# An antibody Fv against a Xenorhabdus DUF551 protein

The target is a DUF551 domain-containing protein from Xenorhabdus.

Target sequence: MDWIKCSDRLPDIYADILFVRNGCNDVHTGYLSDILDVFYSYSDDGLFDIECITHWMELPEPPTGE

Starting Fv, with heavy (HC) and light (LC) chains each numbered sequentially: VH: QVQLVQSGAEVKKPGASVKVSCKAFGYTYTNYAIHWVRQAPGQGLEWVGMITFSRGNTNYAQKFQGRVTMTRDTSISTAYMELSRLRSDDTAVYYCARNRGNKTPDFIWGQGTMVTVSS VL: DIQMTQSPSSVSASVGDRVTIACRASESVNFLLNWYQQRPGKAPQLLIYAASSLQSGVPSRFSGSGSGTDFTLTINSLQPEDFATYYCQQHSYKQHTFGGGTKLEIK

The predicted pose of the binder on its target:
């Protein structure tokens, strides 16, 4: 799994993803919204302008089995 | 410019289903969602749900869960909303709407589709 | 789903008046709140986004405030074109909910 630069390709809107902010080590879970074109962070219950987010990746598949 | 064109008015009996279409014209950007919003006569706006165009992922308002199905056909840039087990309080104008694109917070709205449910 | 309670349901006012419309969420929506204006027979138009940010082209007499659960739309110096119905809308957590609306009528 590789981080994708937002400058190369934005995530699909409303897809659950991991993302990171410019100059910050914290990894967020959330999604890109089509309202306001912002990233919503589940963990922070907050919004980040699209320009503040540098990289994203898809969430890994859950463990297989039970 | 981007325009959303909806299918024509429908008259249905209680217990039937209705399928409304929403075709997008004049734009090739595919990373958007089609939202469905209804408005009963003389009443307020009510969000029904949405479908993402690229993956077809859906989110429905709890009130409609189990009665609504949203689909899309990417080859003709068209989204659909099907509402089943209709009842008289489903009588409303049904709108589709989508983001204008390119970091705008505003939406483009279809012209609306009147669905009338009566005996 | 988050419930949005909007008050008043209607208000009569005169040109030049100051009008305040309130919206309350059943749980926190942070700043994920929009205000729309709808004129009869027309689609809704965005006025305010992110609780307090004015959409491009919207007159400065419109303002929004609040966060969390309590939000206010204020119209200073009401104009004839402002007679319409106003809706708040939350969009937290991939879910959207409109308030019941406030009809603004000329006195």

All structures and changes in binding are computed by a model, not measured.

## LC position 92 and the target's Asp45

Round 1 makes HC Y32N/LC S92K, replacing residues that only graze the target's Ile13 and Tyr31, respectively. Predicted binding is stronger, and the variant becomes the incumbent, the design on which further mutations are made. LC Lys92 forms a salt bridge with target Asp45, lies against Tyr40 and hydrogen-bonds to Tyr31 through its backbone. HC Asn32 makes little contact, so the new charge pair is the likelier cause, though neither mutation is tested alone.

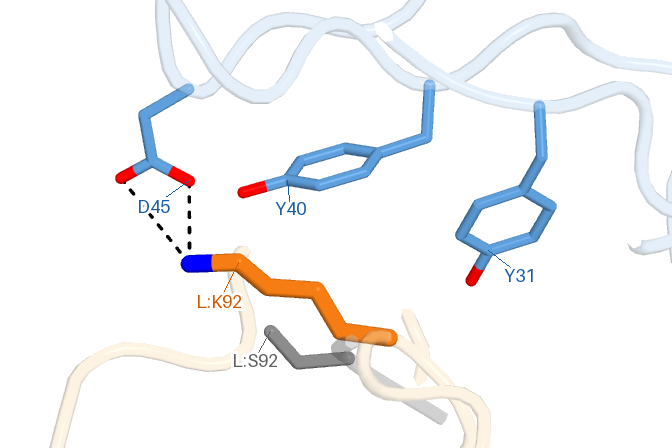
LC S92K beside target Tyr31, Tyr40 and Asp45, with the old side chain gray, the new one orange and target residues blue. Throughout, dashed lines are the polar contacts of just the one model drawn; the discussion ignores those that don't recur across predictions.

In round 2, HC N102L/LC K92Y replaces that lysine and an asparagine that brushes target Asp34, Leu36 and Asp37. The pair comes out behind in the prediction. HC Leu102 meets target Leu36 and Asp37, while LC Tyr92 hydrogen-bonds to Asp45 and rests on Tyr40 and Leu47. These contacts may not repay the lost salt bridge.

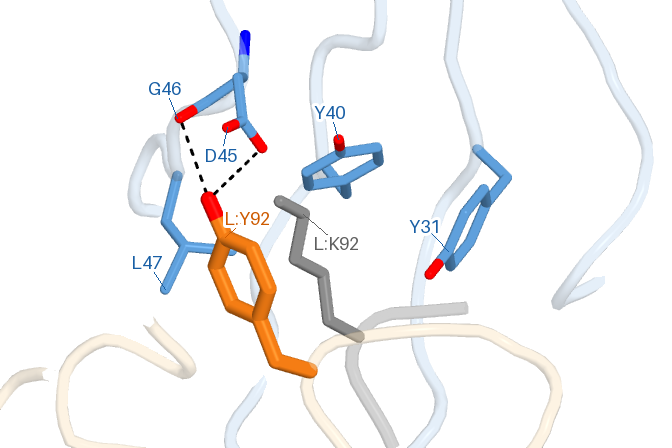
LC K92Y with target Tyr31, Tyr40, Asp45, Gly46 and Leu47.

## The heavy-chain loops and the acidic surface

Round 3 tries HC R55N/K103D. The arginine touches target Asp12 and pairs with Glu58; the lysine pairs with Glu51. The change is predicted to be deleterious. HC Asn55 hydrogen-bonds to target Asp12, but both salt bridges vanish and HC Asp103 sits near Asp37, which probably repels it.

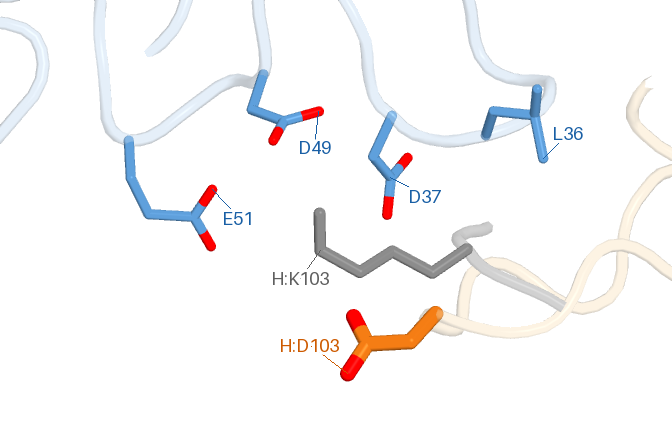
HC K103D with target Leu36, Asp37, Asp49 and Glu51.

Round 4 brings HC A33P/LC F31Y. The alanine contacts target Tyr14 and makes a backbone hydrogen bond to Asp34, while the phenylalanine touches Leu47. Predicted binding is about the same, and the incumbent stays. HC Pro33 trades the alanine's contacts for packing against target Ile13 and Asp34, and LC Tyr31 keeps Leu47, apparently an even exchange.

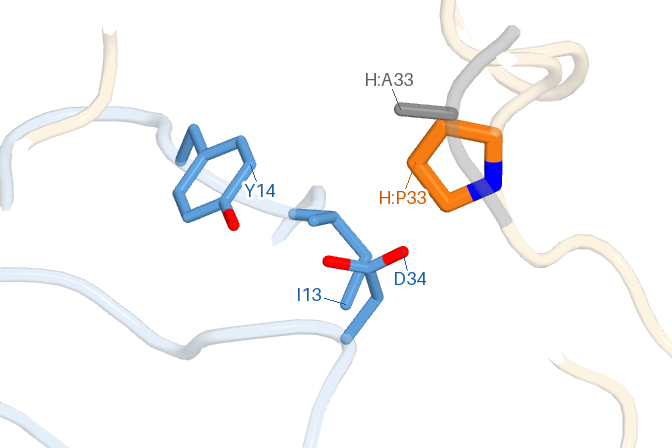
HC A33P with target Ile13, Tyr14 and Asp34.

HC N59R/G101P, in round 5, alters residues that skim target Tyr14 and Asp34. The model rates this variant less likely to bind. Neither newcomer holds a steady contact, and LC Lys92 loses its hydrogen bond to target Tyr31. Proline may restrict a loop that needs glycine's flexibility.

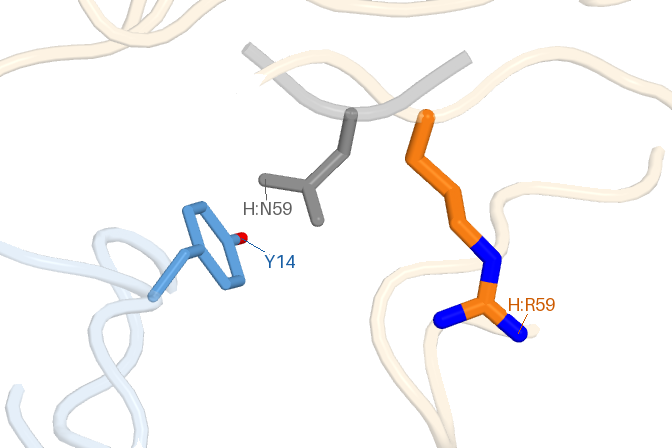
HC N59R with target Tyr14.

## The target's nonpolar side chains

Round 6 makes HC P105L/F107I, where proline rests on target Leu36 and phenylalanine on Ile35. Predicted binding is weaker. HC Leu105 shifts to target Ile35 and HC Ile107 finds no lasting partner, suggesting that shape matters here as well as hydrophobicity.

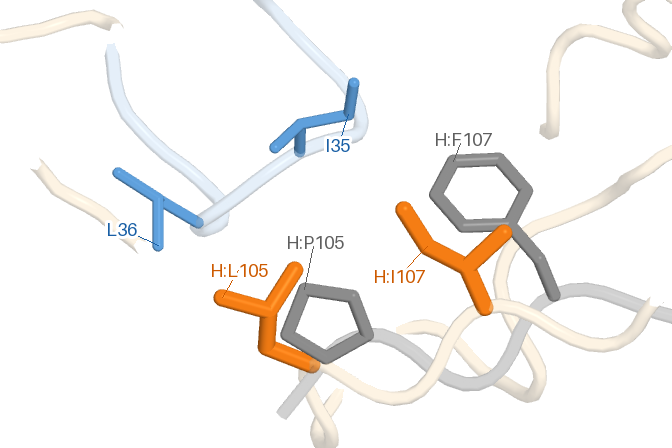
HC P105L/F107I with target Ile35 and Leu36.

Round 7 tests LC F31Q/K94W. The phenylalanine touches target Leu47; the lysine lies along Tyr14 and Tyr31, hydrogen-bonds to the Tyr14 backbone and pairs with Asp16. The mutations are expected to hurt. The model cannot place this variant with confidence, so lost packing and charge pairing are only a tentative explanation.

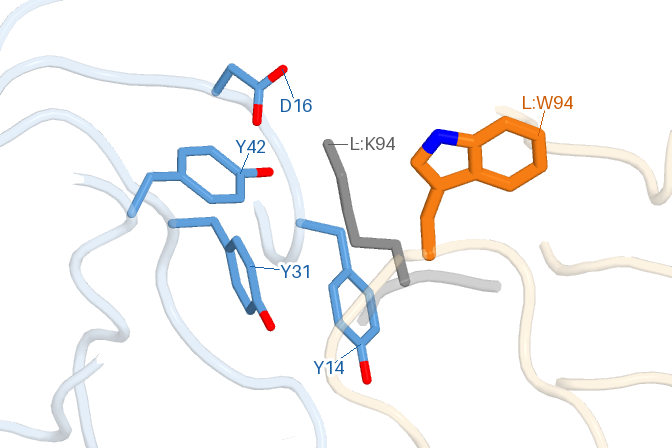
LC K94W with target Tyr14, Asp16, Tyr31 and Tyr42.

In round 8, HC P105A/LC L32I changes side chains that sit against target Leu36 and Leu47, respectively. The variant falls behind in the prediction. LC Ile32 still reaches target Leu47, but HC Ala105 only grazes Ile35, so losing the proline's fit against Leu36 is a plausible cost.

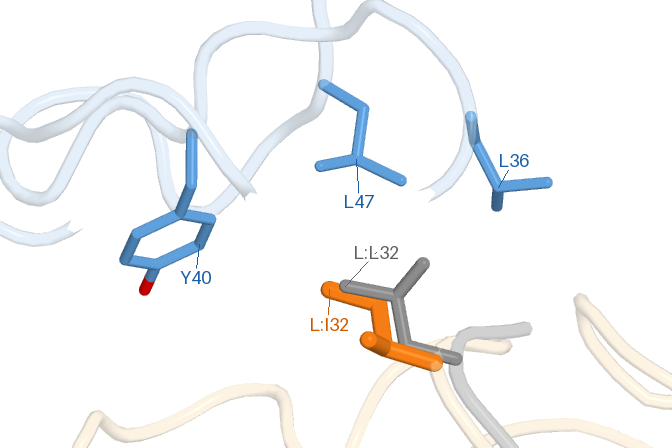
LC L32I with target Leu36, Tyr40 and Leu47.

Round 9, HC K103F/LC K92M, replaces the lysines paired with target Glu51 and Asp45. The effect is predicted to be deleterious. HC Phe103 contacts target Leu10, Leu32, Asp34 and Asp37, and LC Met92 contacts Tyr40 and Leu47. As in round 2, added packing seems a poor substitute for complementary charge.

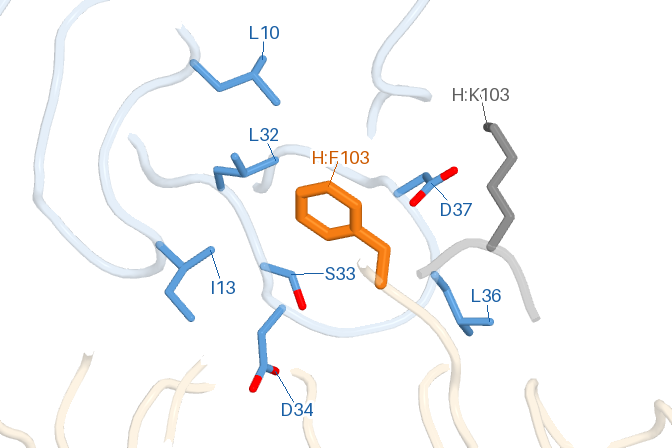
HC K103F, with the old binder laid onto the new pose, near target Leu10, Leu32, Asp34, Leu36 and Asp37.

## CDR-H1, CDR-L1 and the neighboring loops

Round 10 makes HC N32Y/LC H96S. The asparagine lightly touches target Ile13 and Asp34, and the histidine Tyr14 and Ile35. The pair is predicted to be neutral and is not kept. The restored HC Tyr32 grazes target Ile13, while LC Ser96 has no stable contact. This hints that LC Lys92 supplies most of the gain in round 1.

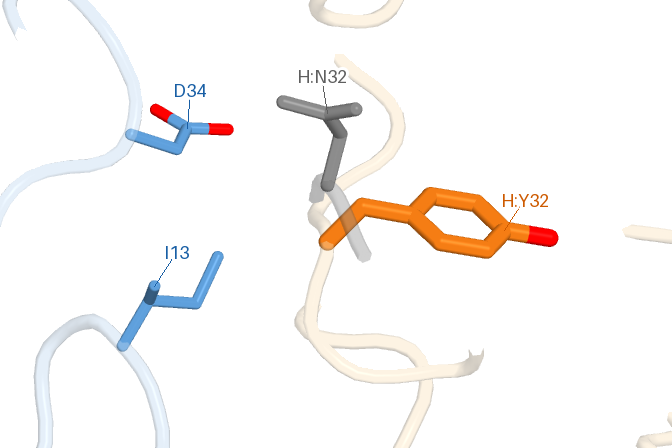
HC N32Y with target Ile13 and Asp34.

Round 11 tests LC N30L alone, at a position touching target Leu47. It comes out level in the prediction, leaving the incumbent in place. The leucine reaches target Gly46 as well as Leu47, but HC Ala33 loses contact with Tyr14, perhaps offsetting any gain.

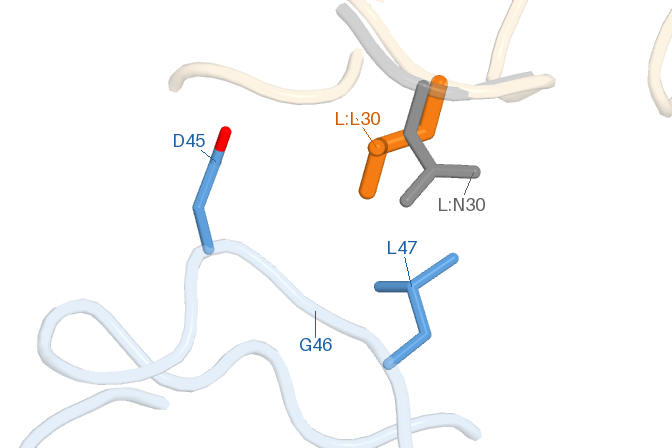
LC N30L with target Asp45, Gly46 and Leu47.

In round 12, HC N31L/N57Y replaces one asparagine that brushes target Ile13 and Asp34 and another with no steady partner. By the model, binding is less likely. HC Leu31 remains peripheral, HC Tyr57 meets target Ala15, and HC Arg55 approaches target Arg9. These contacts do not clearly explain the loss.

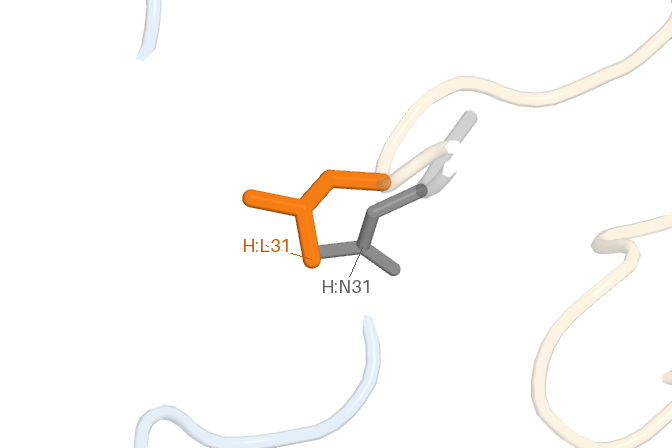
HC N31L, with no target residue close enough to be drawn.

Round 13, LC Y93G, removes a ring that scarcely reaches target Tyr31. The mutation is predicted to be beneficial and joins the incumbent. The backbone hydrogen bond to target Tyr31 passes from LC Lys92 to LC Gly93, and LC His96 settles against Tyr14. Shedding an underused side chain may let the loop fit more closely.

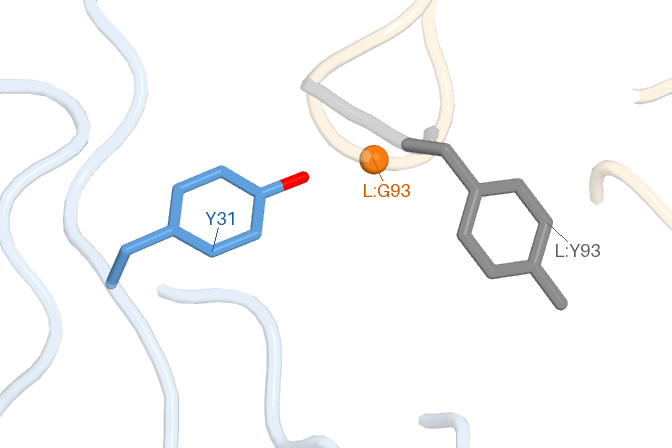
LC Y93G with target Tyr31.

Round 14 combines HC N32Y/LC F31Y. In the new incumbent, the asparagine hydrogen-bonds to target Asp34, and the phenylalanine spans Leu36 and Leu47. Predicted binding is weaker. HC Tyr32 loses that hydrogen bond, and LC Tyr31 retains only target Leu47. Both mutations appear earlier in neutral pairs, so the residues they replace may now have more to lose.

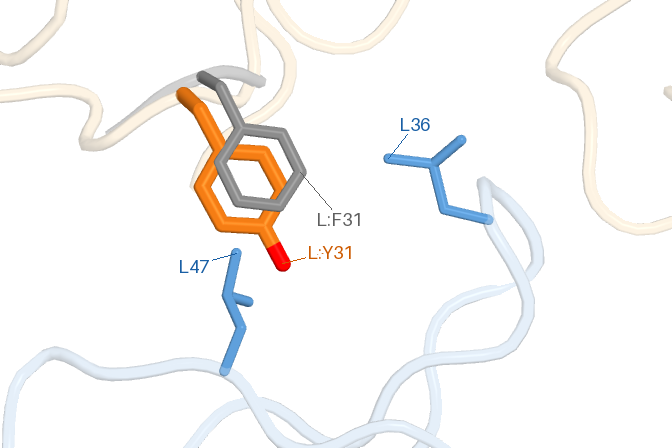
LC F31Y with target Leu36 and Leu47.

Round 15 makes HC R55N/LC N30L. The arginine now touches target Asp12 and lies near the like-charged Arg9, without its Glu58 salt bridge; the asparagine touches Leu47. The pair comes out ahead in the prediction and is kept. HC Asn55 hydrogen-bonds to target Asp12, and LC Leu30 covers Tyr40, Asp45, Gly46 and Leu47. Relieved repulsion and broader packing may both contribute, and the loss in round 3 may reflect HC K103D or the salt bridge the arginine then held.

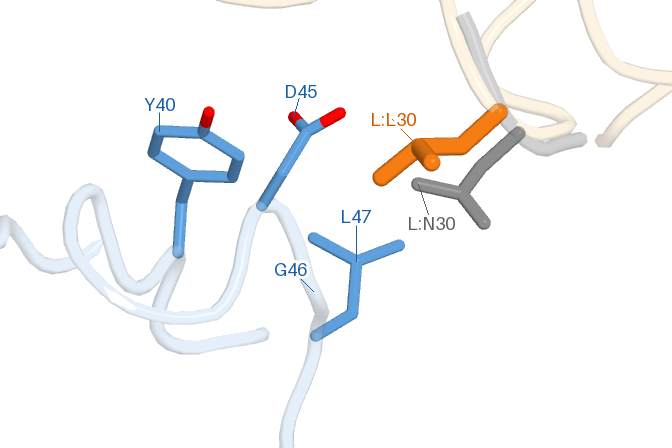
LC N30L with target Tyr40, Asp45, Gly46 and Leu47.

## The whole interface

The best design carries HC Y32N/R55N and LC N30L/S92K/Y93G. Its predicted binding is far stronger than that of the starting Fv, and its interface is modelled with confidence.

Final sequence: VH: QVQLVQSGAEVKKPGASVKVSCKAFGYTYTNNAIHWVRQAPGQGLEWVGMITFSNGNTNYAQKFQGRVTMTRDTSISTAYMELSRLRSDDTAVYYCARNRGNKTPDFIWGQGTMVTVSS VL: DIQMTQSPSSVSASVGDRVTIACRASESVLFLLNWYQQRPGKAPQLLIYAASSLQSGVPSRFSGSGSGTDFTLTINSLQPEDFATYYCQQHKGKQHTFGGGTKLEIK

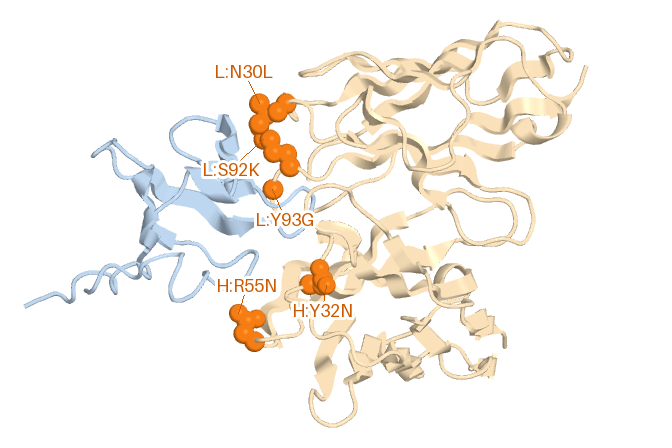
The final complex, with the target pale blue, the binder pale orange and side chains that differ from the start as orange spheres.

The predictions favor lysines at LC 92, LC 94 and HC 103, opposite target Asp45, Asp16 and Glu51. They also favor well-fitted nonpolar groups: HC Pro105 and Phe107 on target Leu36 and Ile35, and LC Leu30, Phe31 and Leu32 around target Leu47. Asparagines at HC 32 and HC 55 supply hydrogen bonds to target Asp34 and Asp12, while glycine suits LC 93, where the backbone makes the contact.

Most of these preferences are inferred from paired mutations. With that caution, the predictions argue against exchanging salt bridges for bulk, placing an acid near target Asp37, putting proline at HC 101, or reshaping the side chains that cover target Ile35 and Leu36.